Substitutions in a nanobody modelled against a Micrococcaceae helix-turn-helix protein

The target was a helix-turn-helix domain-containing protein from Micrococcaceae: MNAQPDLTPRTVSVPEAGRILGISQTKSYELAQRGEFPVRVLQIGRMKRVSISQLEAYLNGEEALHEGSAQATA

The starting nanobody, numbered sequentially along its chain, was: QVQLQESGGGLVQAGGSLRLSCAASGSSFIIIVAGWYRQAPGKEREQVAGIIGGGRTFYADSVKGRFTISRDNDTVYLQMNSLKPEDTAVYYCAARVFLPSRGRETYVYWGQGTQVTVSS

Structure prediction before any mutation:
């Protein structure tokens, strides 16, 4: 019998993802239900999960509030 | 659409304290990242502090231990202690905001700035 690779490594629940993003648990569920969550929500079986790497990429990509990384700086 | 309004700037003697506030207003928005920037005359604008997501913070080396960023819902604060003349600048609030009705993109908004002057 082959061991199935872990197909859900490094994921968190919708409310956990919301907490990391600064969104309340109630709002996180509402956004996910409407397909409006800021980071892609994966359906894995019956569970809704969010990739930690995509959360980190989202936050790192949003970390800069100025145009320093995308705009010329003196 | 979101507006950011700074307050709390002014004149203070060296060694003093000020607390800057940045109130965000608008319809249906979530602040993902917020920060404070400053610009002194003739100098480049620099990031002073940032707060990301649920509470990860960043500080410029020149203000560590003296300044503290925090947020309470849609208001972002910068507590500035042990102020020095070199902290004199216009301070700007900025936020990267998620608008749920506009898909997954975020938008950056800036305040108009508030003057902080530290006299010796």
């Amino acid at each position: 019998m082959n061991a199935q690779p872990d197909l859900t490594p490094r994921t968190v629940s919708v409310p956990e993802a919301g907490r990391i993003l600064g969104i309340s648990q109630t709002k996180s569920y509402e956004l996910a239900q409407r397909g409006e969550f800021p980071v892609r929500v994966l359906q894995i079986g019956r569970m809704k999960r969010v990739s930690i790497s995509q959360l980190e990429a989202y936050l790192n990509g949003e970390e800069a509030l100025h145009e320093g990384s995308a705009q010329a700086t003196a | 659409q979101v507006q950011l309004q700074e307050s709390g700037g002014g004149l203070v003697q060296a060694g003093g304290s000020l607390r800057l506030s940045c109130a965000a207003s608008g319809s249906s928005f979530i602040i993902i990242v917020a920060g404070w920037y400053r610009q002194a005359p003739g100098k480049e604008r620099e990031q002073v502090a940032g707060i990301i997501g649920g509470g990860r913070t960043f500080y410029a080396d020149s203000v560590k231990g003296r300044f503290t960023i925090s947020r309470d819902n849609d208001t972002v604060y910068l507590q500035m202690n042990s102020l020095k003349p070199e902290d004199t600048a216009v301070y700007y609030c900025a936020a990267r905001v998620f608008l749920p009705s506009r898909g997954r993109e975020t938008y950056v908004y800036w305040g108009q700035g508030t003057q902080v002057t530290v006299s010796s």

All structures and binding outcomes were computed predictions about the interface, and none was checked by experiment.

Step 1. Asparagine in place of Gly54, in the binder's CDR2, was predicted to diminish binding. Neither the starting design nor the variant could be placed reliably on the target, so contacts offered no explanation.

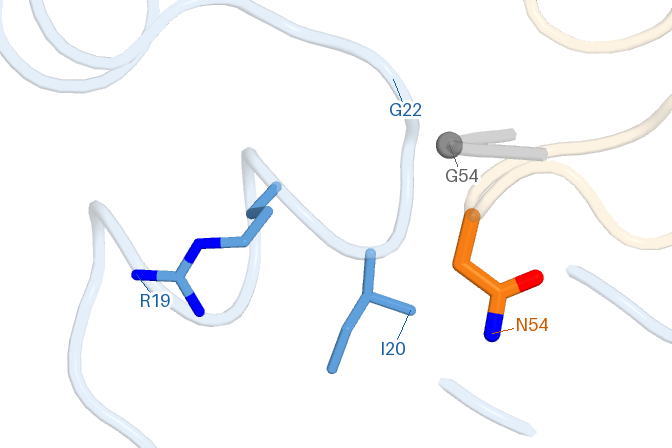
Asparagine (orange) in place of Gly54 (gray), with target Arg19, Ile20 and Gly22 (blue). In every panel, a dashed line is a polar contact in that particular model; some don't hold up in repeat predictions, and the text doesn't count them.

Step 2. With arginine in place of Gly35 in CDR1 and leucine in place of Ile52 in CDR2, predicted affinity fell. The binding mode stayed uncertain, and the two effects could not be separated.

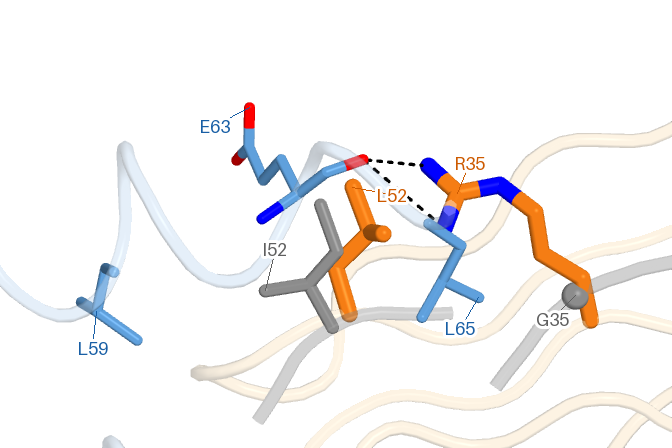
Arg35 and Leu52 substitutions, with target Leu59, Glu63 and Leu65.

Step 3. Aspartate in place of Gly54 and glycine in place of Pro100, in CDR3, were predicted to diminish binding. Again there was no dependable complex to interpret, and the starting design remained the current lead.

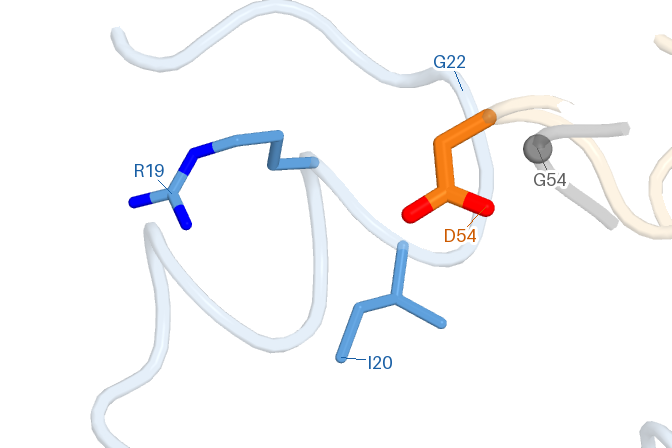
Aspartate in place of Gly54, with target Arg19, Ile20 and Gly22.

Step 4. Leucine in place of Phe29 in CDR1 and threonine in place of Gly55 in CDR2 were predicted to boost binding, and both were carried forward. A defined binding mode emerged, although Leu29 made no consistent contact and Thr55 only grazed target Arg19. The benefit may have been indirect, perhaps through loop shape.

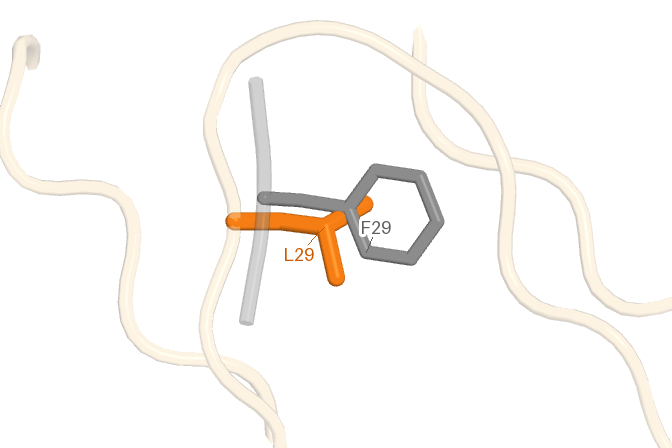
Leucine in place of Phe29, with no target residue near enough to show.

Step 5. With lysine in place of Ile32 in CDR1, predicted affinity rose, and the variant became the current lead. Isoleucine had rested against target Tyr58 and Glu62. Lysine kept both contacts and added a hydrogen bond to the Tyr58 backbone, suggesting that the site suited a hydrocarbon stem with a polar tip. Elsewhere, binder Asn73 gained hydrogen bonds to the backbone of target Gly22 and Ser24, binder Ile30 traded target Lys27 for Pro38, and packing against target Glu63 was lost.

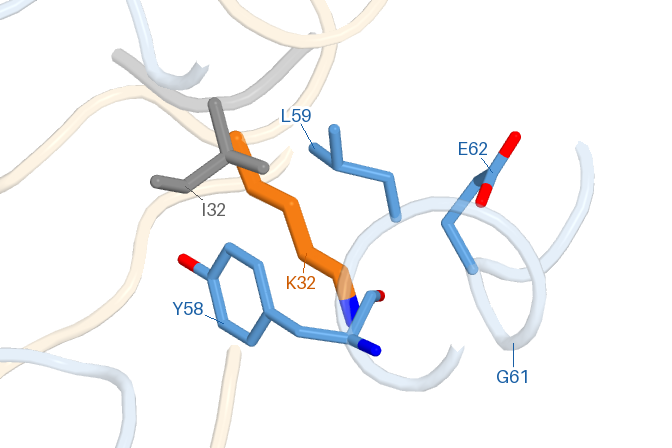
Lysine in place of Ile32, with target Tyr58, Leu59 and Glu62.

Step 6. Lysine in place of Arg96 and leucine in place of Arg104, both in CDR3, were predicted to diminish binding. Position 96 exchanged a hydrogen bond to target Gln71 for a salt bridge with Glu62. Arg104 had donated a hydrogen bond to the backbone of target Pro38, which leucine's nonpolar side chain could only brush. That loss may have outweighed the new ion pair.

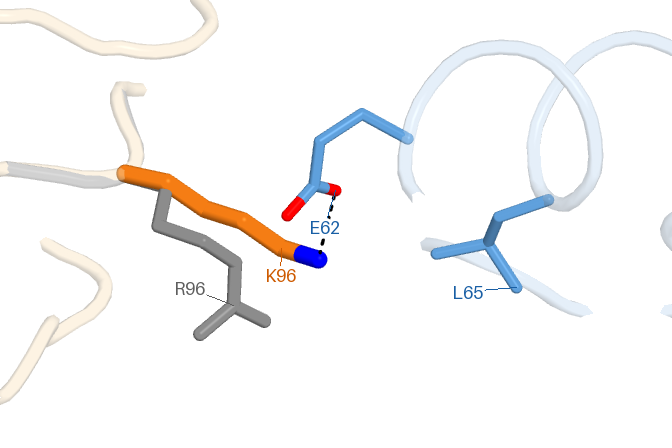
Lysine in place of Arg96, with target Glu62 and Leu65 and the earlier binder superposed on the new pose.

Step 7. Alanine in place of Gly53 in CDR2, with methionine in place of Thr106 in CDR3, made predicted affinity fall sharply. Gly53 had lain lightly against target Ile20, Leu21, Gly22 and Leu59, while Thr106 had hydrogen-bonded to target Gln71. The variant had no reliable binding mode, possibly owing to crowding by the added methyl group, loss of the threonine hydroxyl, or both.

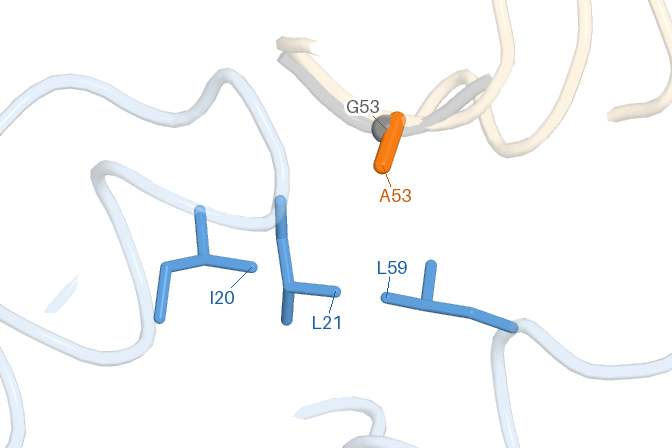
Alanine in place of Gly53, with target Ile20, Leu21 and Leu59.

Step 8. Serine in place of Gly54 was predicted to diminish binding. It preserved glycine's main-chain hydrogen bond with target Ile20 and added bonds to the backbone of Arg19 and Ile20, so the contacts did not explain the decline. The loop may have needed a conformation most accessible to glycine.

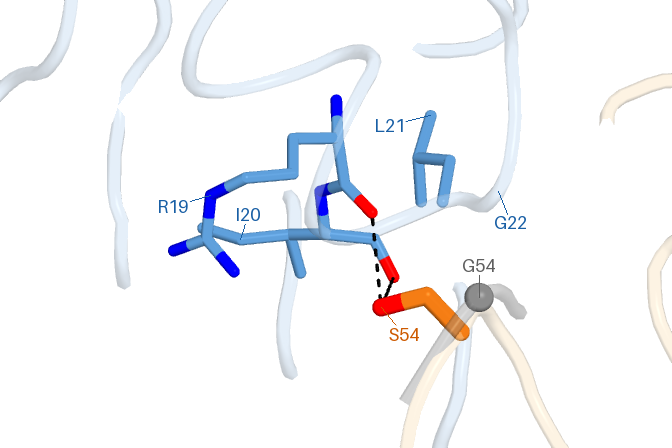
Serine in place of Gly54, with target Arg19 through Gly22.

Step 9. Glutamine in place of Gly35 and serine in place of Arg96 left predicted affinity about the same and were not retained. Where glycine had only skimmed target Leu65, glutamine packed against it and hydrogen-bonded to the Glu63 backbone. The short Ser96 lost the bond to target Gln71, and the binder shifted position. Gains and losses may have cancelled.

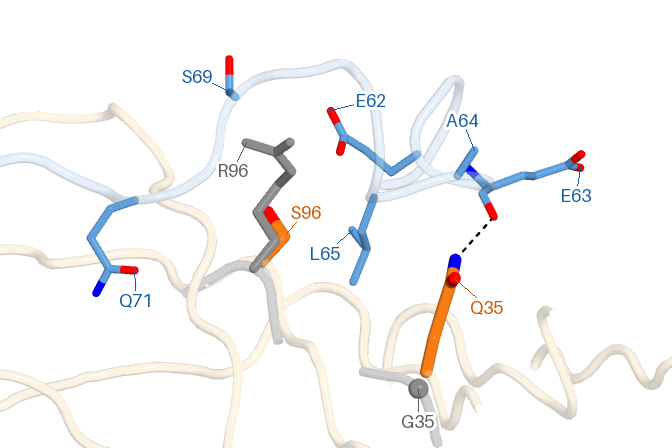
Gln35 and Ser96 substitutions, with target Glu63, Leu65 and Gln71.

Step 10. With histidine in place of Arg96, predicted affinity fell. The hydrogen bond to target Gln71 gave way to one with Glu62, plus packing against Leu65. These contacts did not clearly account for the result, though a mostly neutral histidine may have complemented this acidic stretch less well.

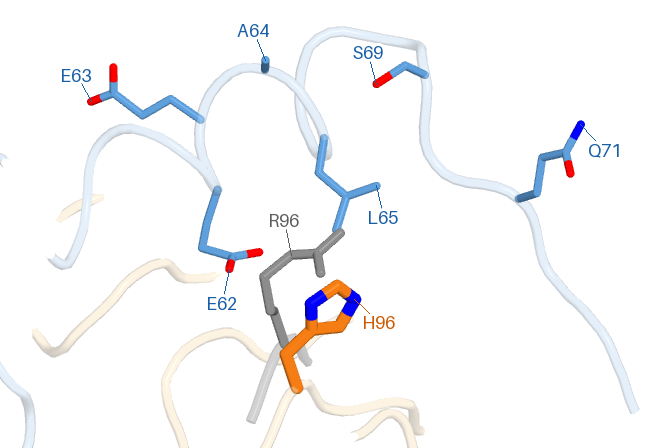
Histidine in place of Arg96, with target Glu62, Leu65 and Gln71.

Step 11. Tyrosine in place of Gly54 was predicted to diminish binding greatly. Glycine had bonded backbone to backbone with target Ile20, whereas the variant could not be positioned with confidence. So close an approach probably left little room for a ring, and the milder losses with asparagine and serine also pointed to a preference for glycine.

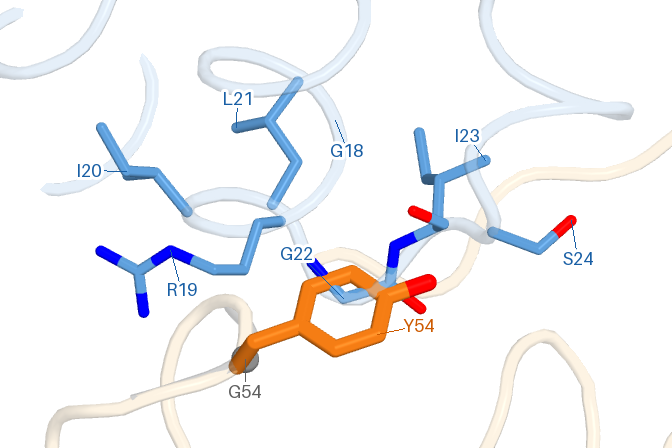
Tyrosine in place of Gly54, overlaid on the earlier pose, with target Gly18 through Ser24.

Step 12. With threonine in place of both Gly53 and Arg56 in CDR2, predicted affinity fell steeply, and the binding mode became uncertain. Arg56 had lain along target Leu59 and hydrogen-bonded to Asn60. Threonine was plausibly too short there or too bulky at position 53, but neither substitution was tested alone.

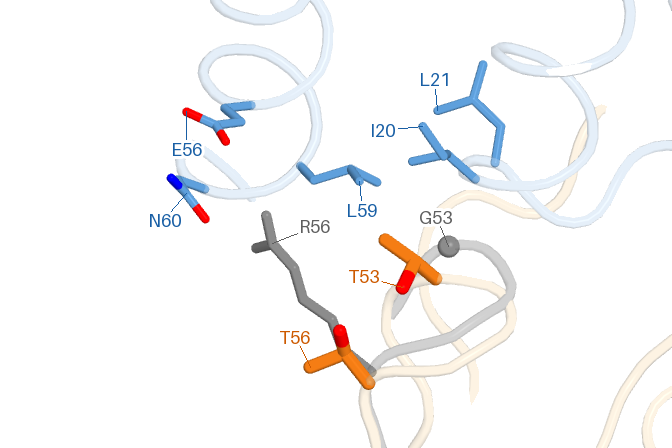
Thr53 and Thr56 substitutions, overlaid on the earlier pose, with target Ile20, Leu21, Leu59 and Asn60.

Step 13. Asparagine in place of Val108 in CDR3 made little difference to predicted affinity, and the current lead stood. Packing against target Leu65 loosened into glancing contacts with Leu65 and Ser69 through Ala72. Binder Arg96 lost its bond to target Gln71, while binder Ile52 regained target Glu63. The lost contacts therefore appeared replaceable.

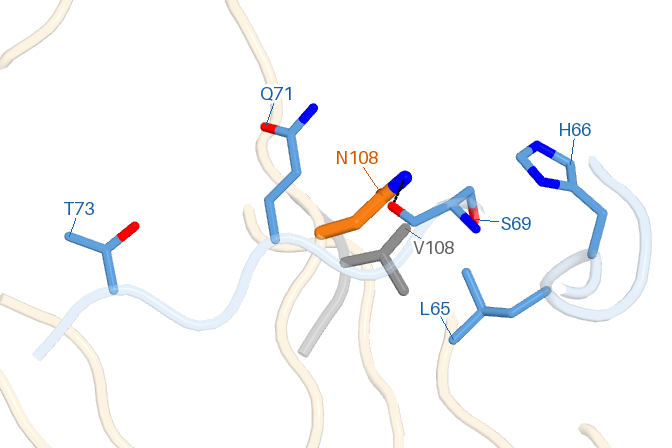
Asparagine in place of Val108, with target Leu65, Ser69 and Gln71.

Step 14. Valine in place of Ile30 and alanine in place of Gly35, both in CDR1, were predicted to boost binding and entered the current lead. The smaller valine kept target Pro38 but gave up Ile23 and Leu31, and alanine, like glycine, scarcely reached target Leu65. Binder Arg104 gained a hydrogen bond to the backbone of target Phe37, while binder Arg96 released target Gln71. The pair may have helped CDR3 settle differently.

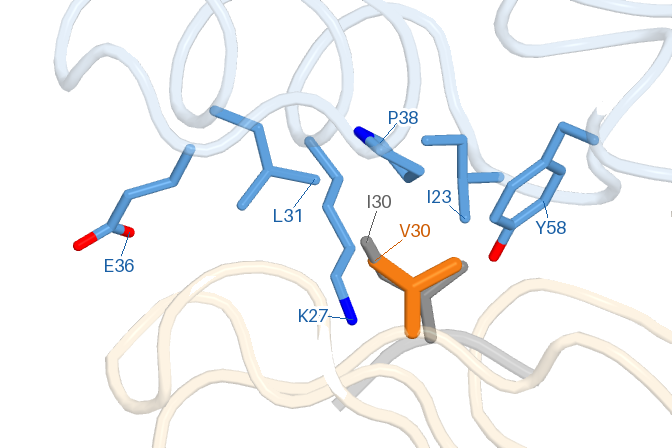
Valine in place of Ile30, with target Ile23, Leu31 and Pro38.

Step 15. With valine in place of Ile52, predicted affinity held roughly steady, and isoleucine was kept. Valine retained target Leu59 but lost Glu63. Binder Phe58 picked up that glutamate and binder Lys32 reached target Leu59, which may have compensated for the shorter side chain.

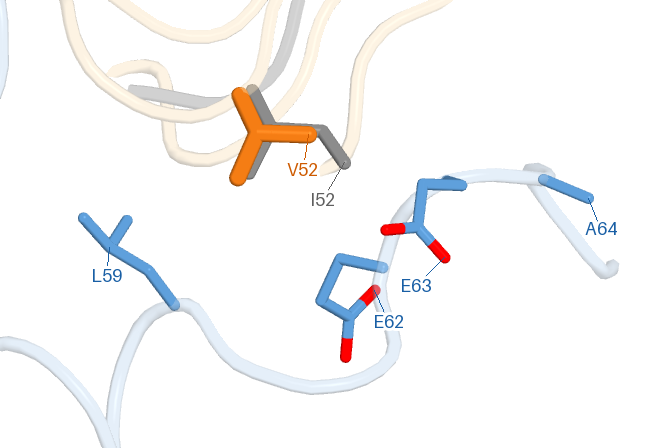
Valine in place of Ile52, with target Leu59 and Glu63.

Step 16. Arginine in place of Gly53 and lysine in place of Val108 were predicted to diminish binding severely. No trustworthy complex remained. Val108 had rested on target Ala70, but that position had earlier tolerated asparagine, so forcing arginine into glycine's space beside target Ile20, Leu21 and Leu59 seemed the likelier cause.

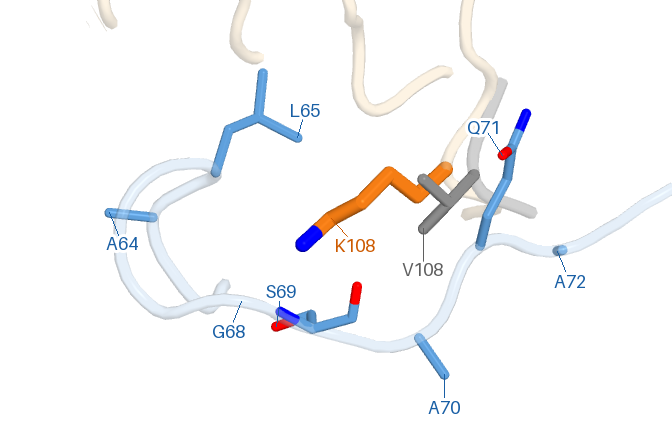
Lysine in place of Val108, with target Leu65, Ala70 and Gln71.

Step 17. With phenylalanine in place of Leu29 and isoleucine in place of Lys32, both reversions, predicted affinity fell markedly. Position 29 kept the main-chain hydrogen bond to target Lys27 seen in the current lead. Isoleucine packed against target Pro38, Tyr58 and Glu62, but could supply neither lysine's hydrogen bond to Tyr58 nor the salt bridge it had by then formed with Glu62. Binder Asn73 also lost a bond to target Ser24. Together with step 5, this suggested that the lysine's amino group mattered.

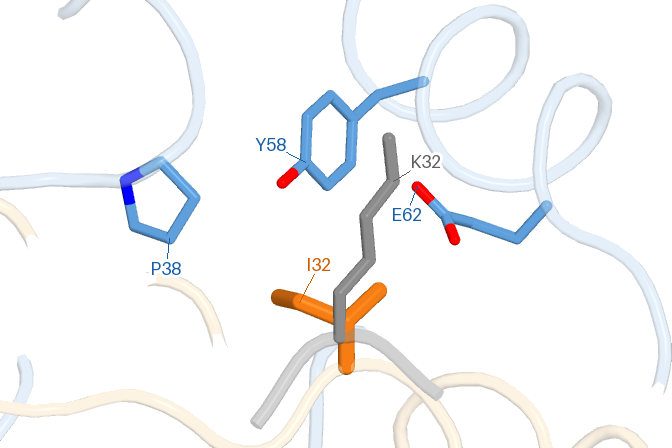
Isoleucine in place of Lys32, with target Pro38, Tyr58 and Glu62.

Step 18. Phenylalanine in place of Lys32 and tyrosine in place of Phe98, in CDR3, brought a large fall in predicted affinity and left the binding mode unresolved. The first removed the amino group that had engaged target Tyr58 and Glu62. The second added a hydroxyl to a ring that had sat against the target's nonpolar Phe37 and Pro38. Either could have contributed.

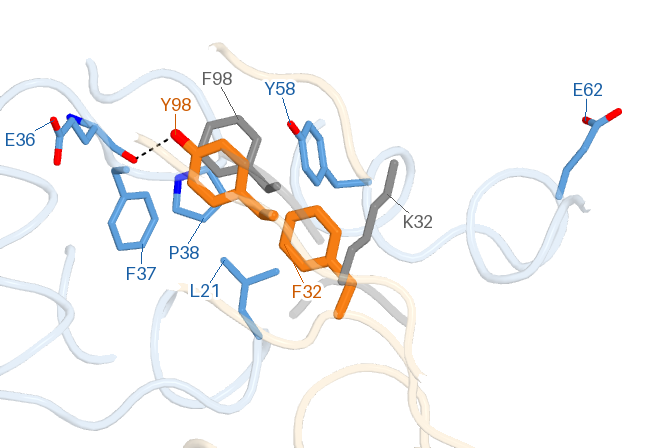
Phe32 and Tyr98 substitutions, with target Phe37, Pro38, Tyr58 and Glu62.

Step 19. Tyrosine in place of Ile52 and phenylalanine in place of Val108 were predicted to diminish binding. Packing at position 52 moved from target Leu59 and Glu63 to Gly61 and Ala64, and at position 108 from target Ala70 to Glu67. Binder Arg96 lost the salt bridge to target Glu62 present in the current lead. The rings apparently fitted less well than the aliphatic side chains.

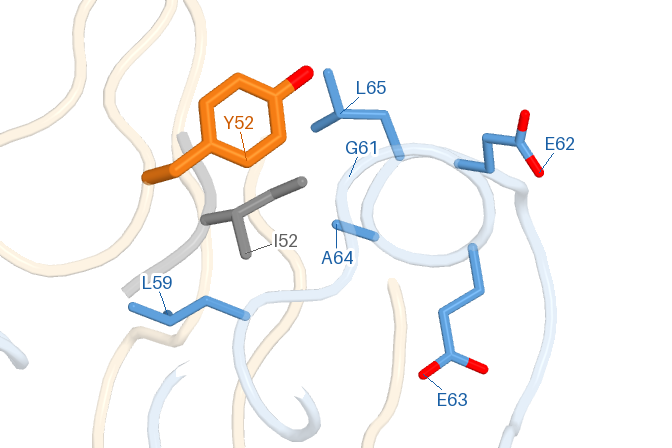
Tyrosine in place of Ile52, with target Leu59, Gly61, Glu63 and Ala64.

The best design came from step 14 and carried Leu29, Val30, Lys32, Ala35 and Thr55. Its interface was confidently modelled, and its predicted affinity was far above that of the start. Its sequence was: QVQLQESGGGLVQAGGSLRLSCAASGSSLVIKVAAWYRQAPGKEREQVAGIIGGTRTFYADSVKGRFTISRDNDTVYLQMNSLKPEDTAVYYCAARVFLPSRGRETYVYWGQGTQVTVSS

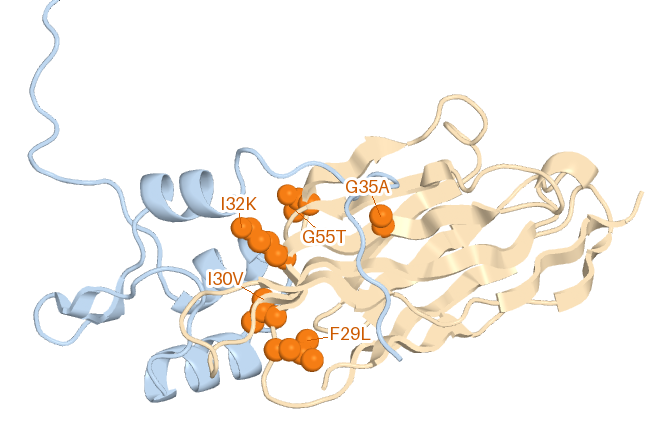
The final complex, with the target pale blue, the binder pale orange and the substituted side chains as orange spheres.

Overall, the predictions favored a long, positively charged side chain at binder position 32, where lysine engaged target Tyr58 and Glu62, supported by binder Arg96 at the same glutamate. Around target Phe37 and Pro38, they favored nonpolar packing from binder Val30 and Phe98 and hydrogen bonds from Arg104. In CDR2 they favored glycines at 53 and 54 beside target Ile20, isoleucine or valine at 52 against target Leu59, and Arg56 reaching target Asn60. The binder framework, never varied, also contributed: Arg71, Asn73 and Asp74 made polar contacts between target Leu21 and Lys27, and Tyr37 met target Leu65.

The predictions disfavored added side chains at position 54 and hydrophobic residues at 32. From paired substitutions only, they also argued against replacing Gly53, shortening Arg56 or Arg104, and placing aromatic rings at 52 and 108.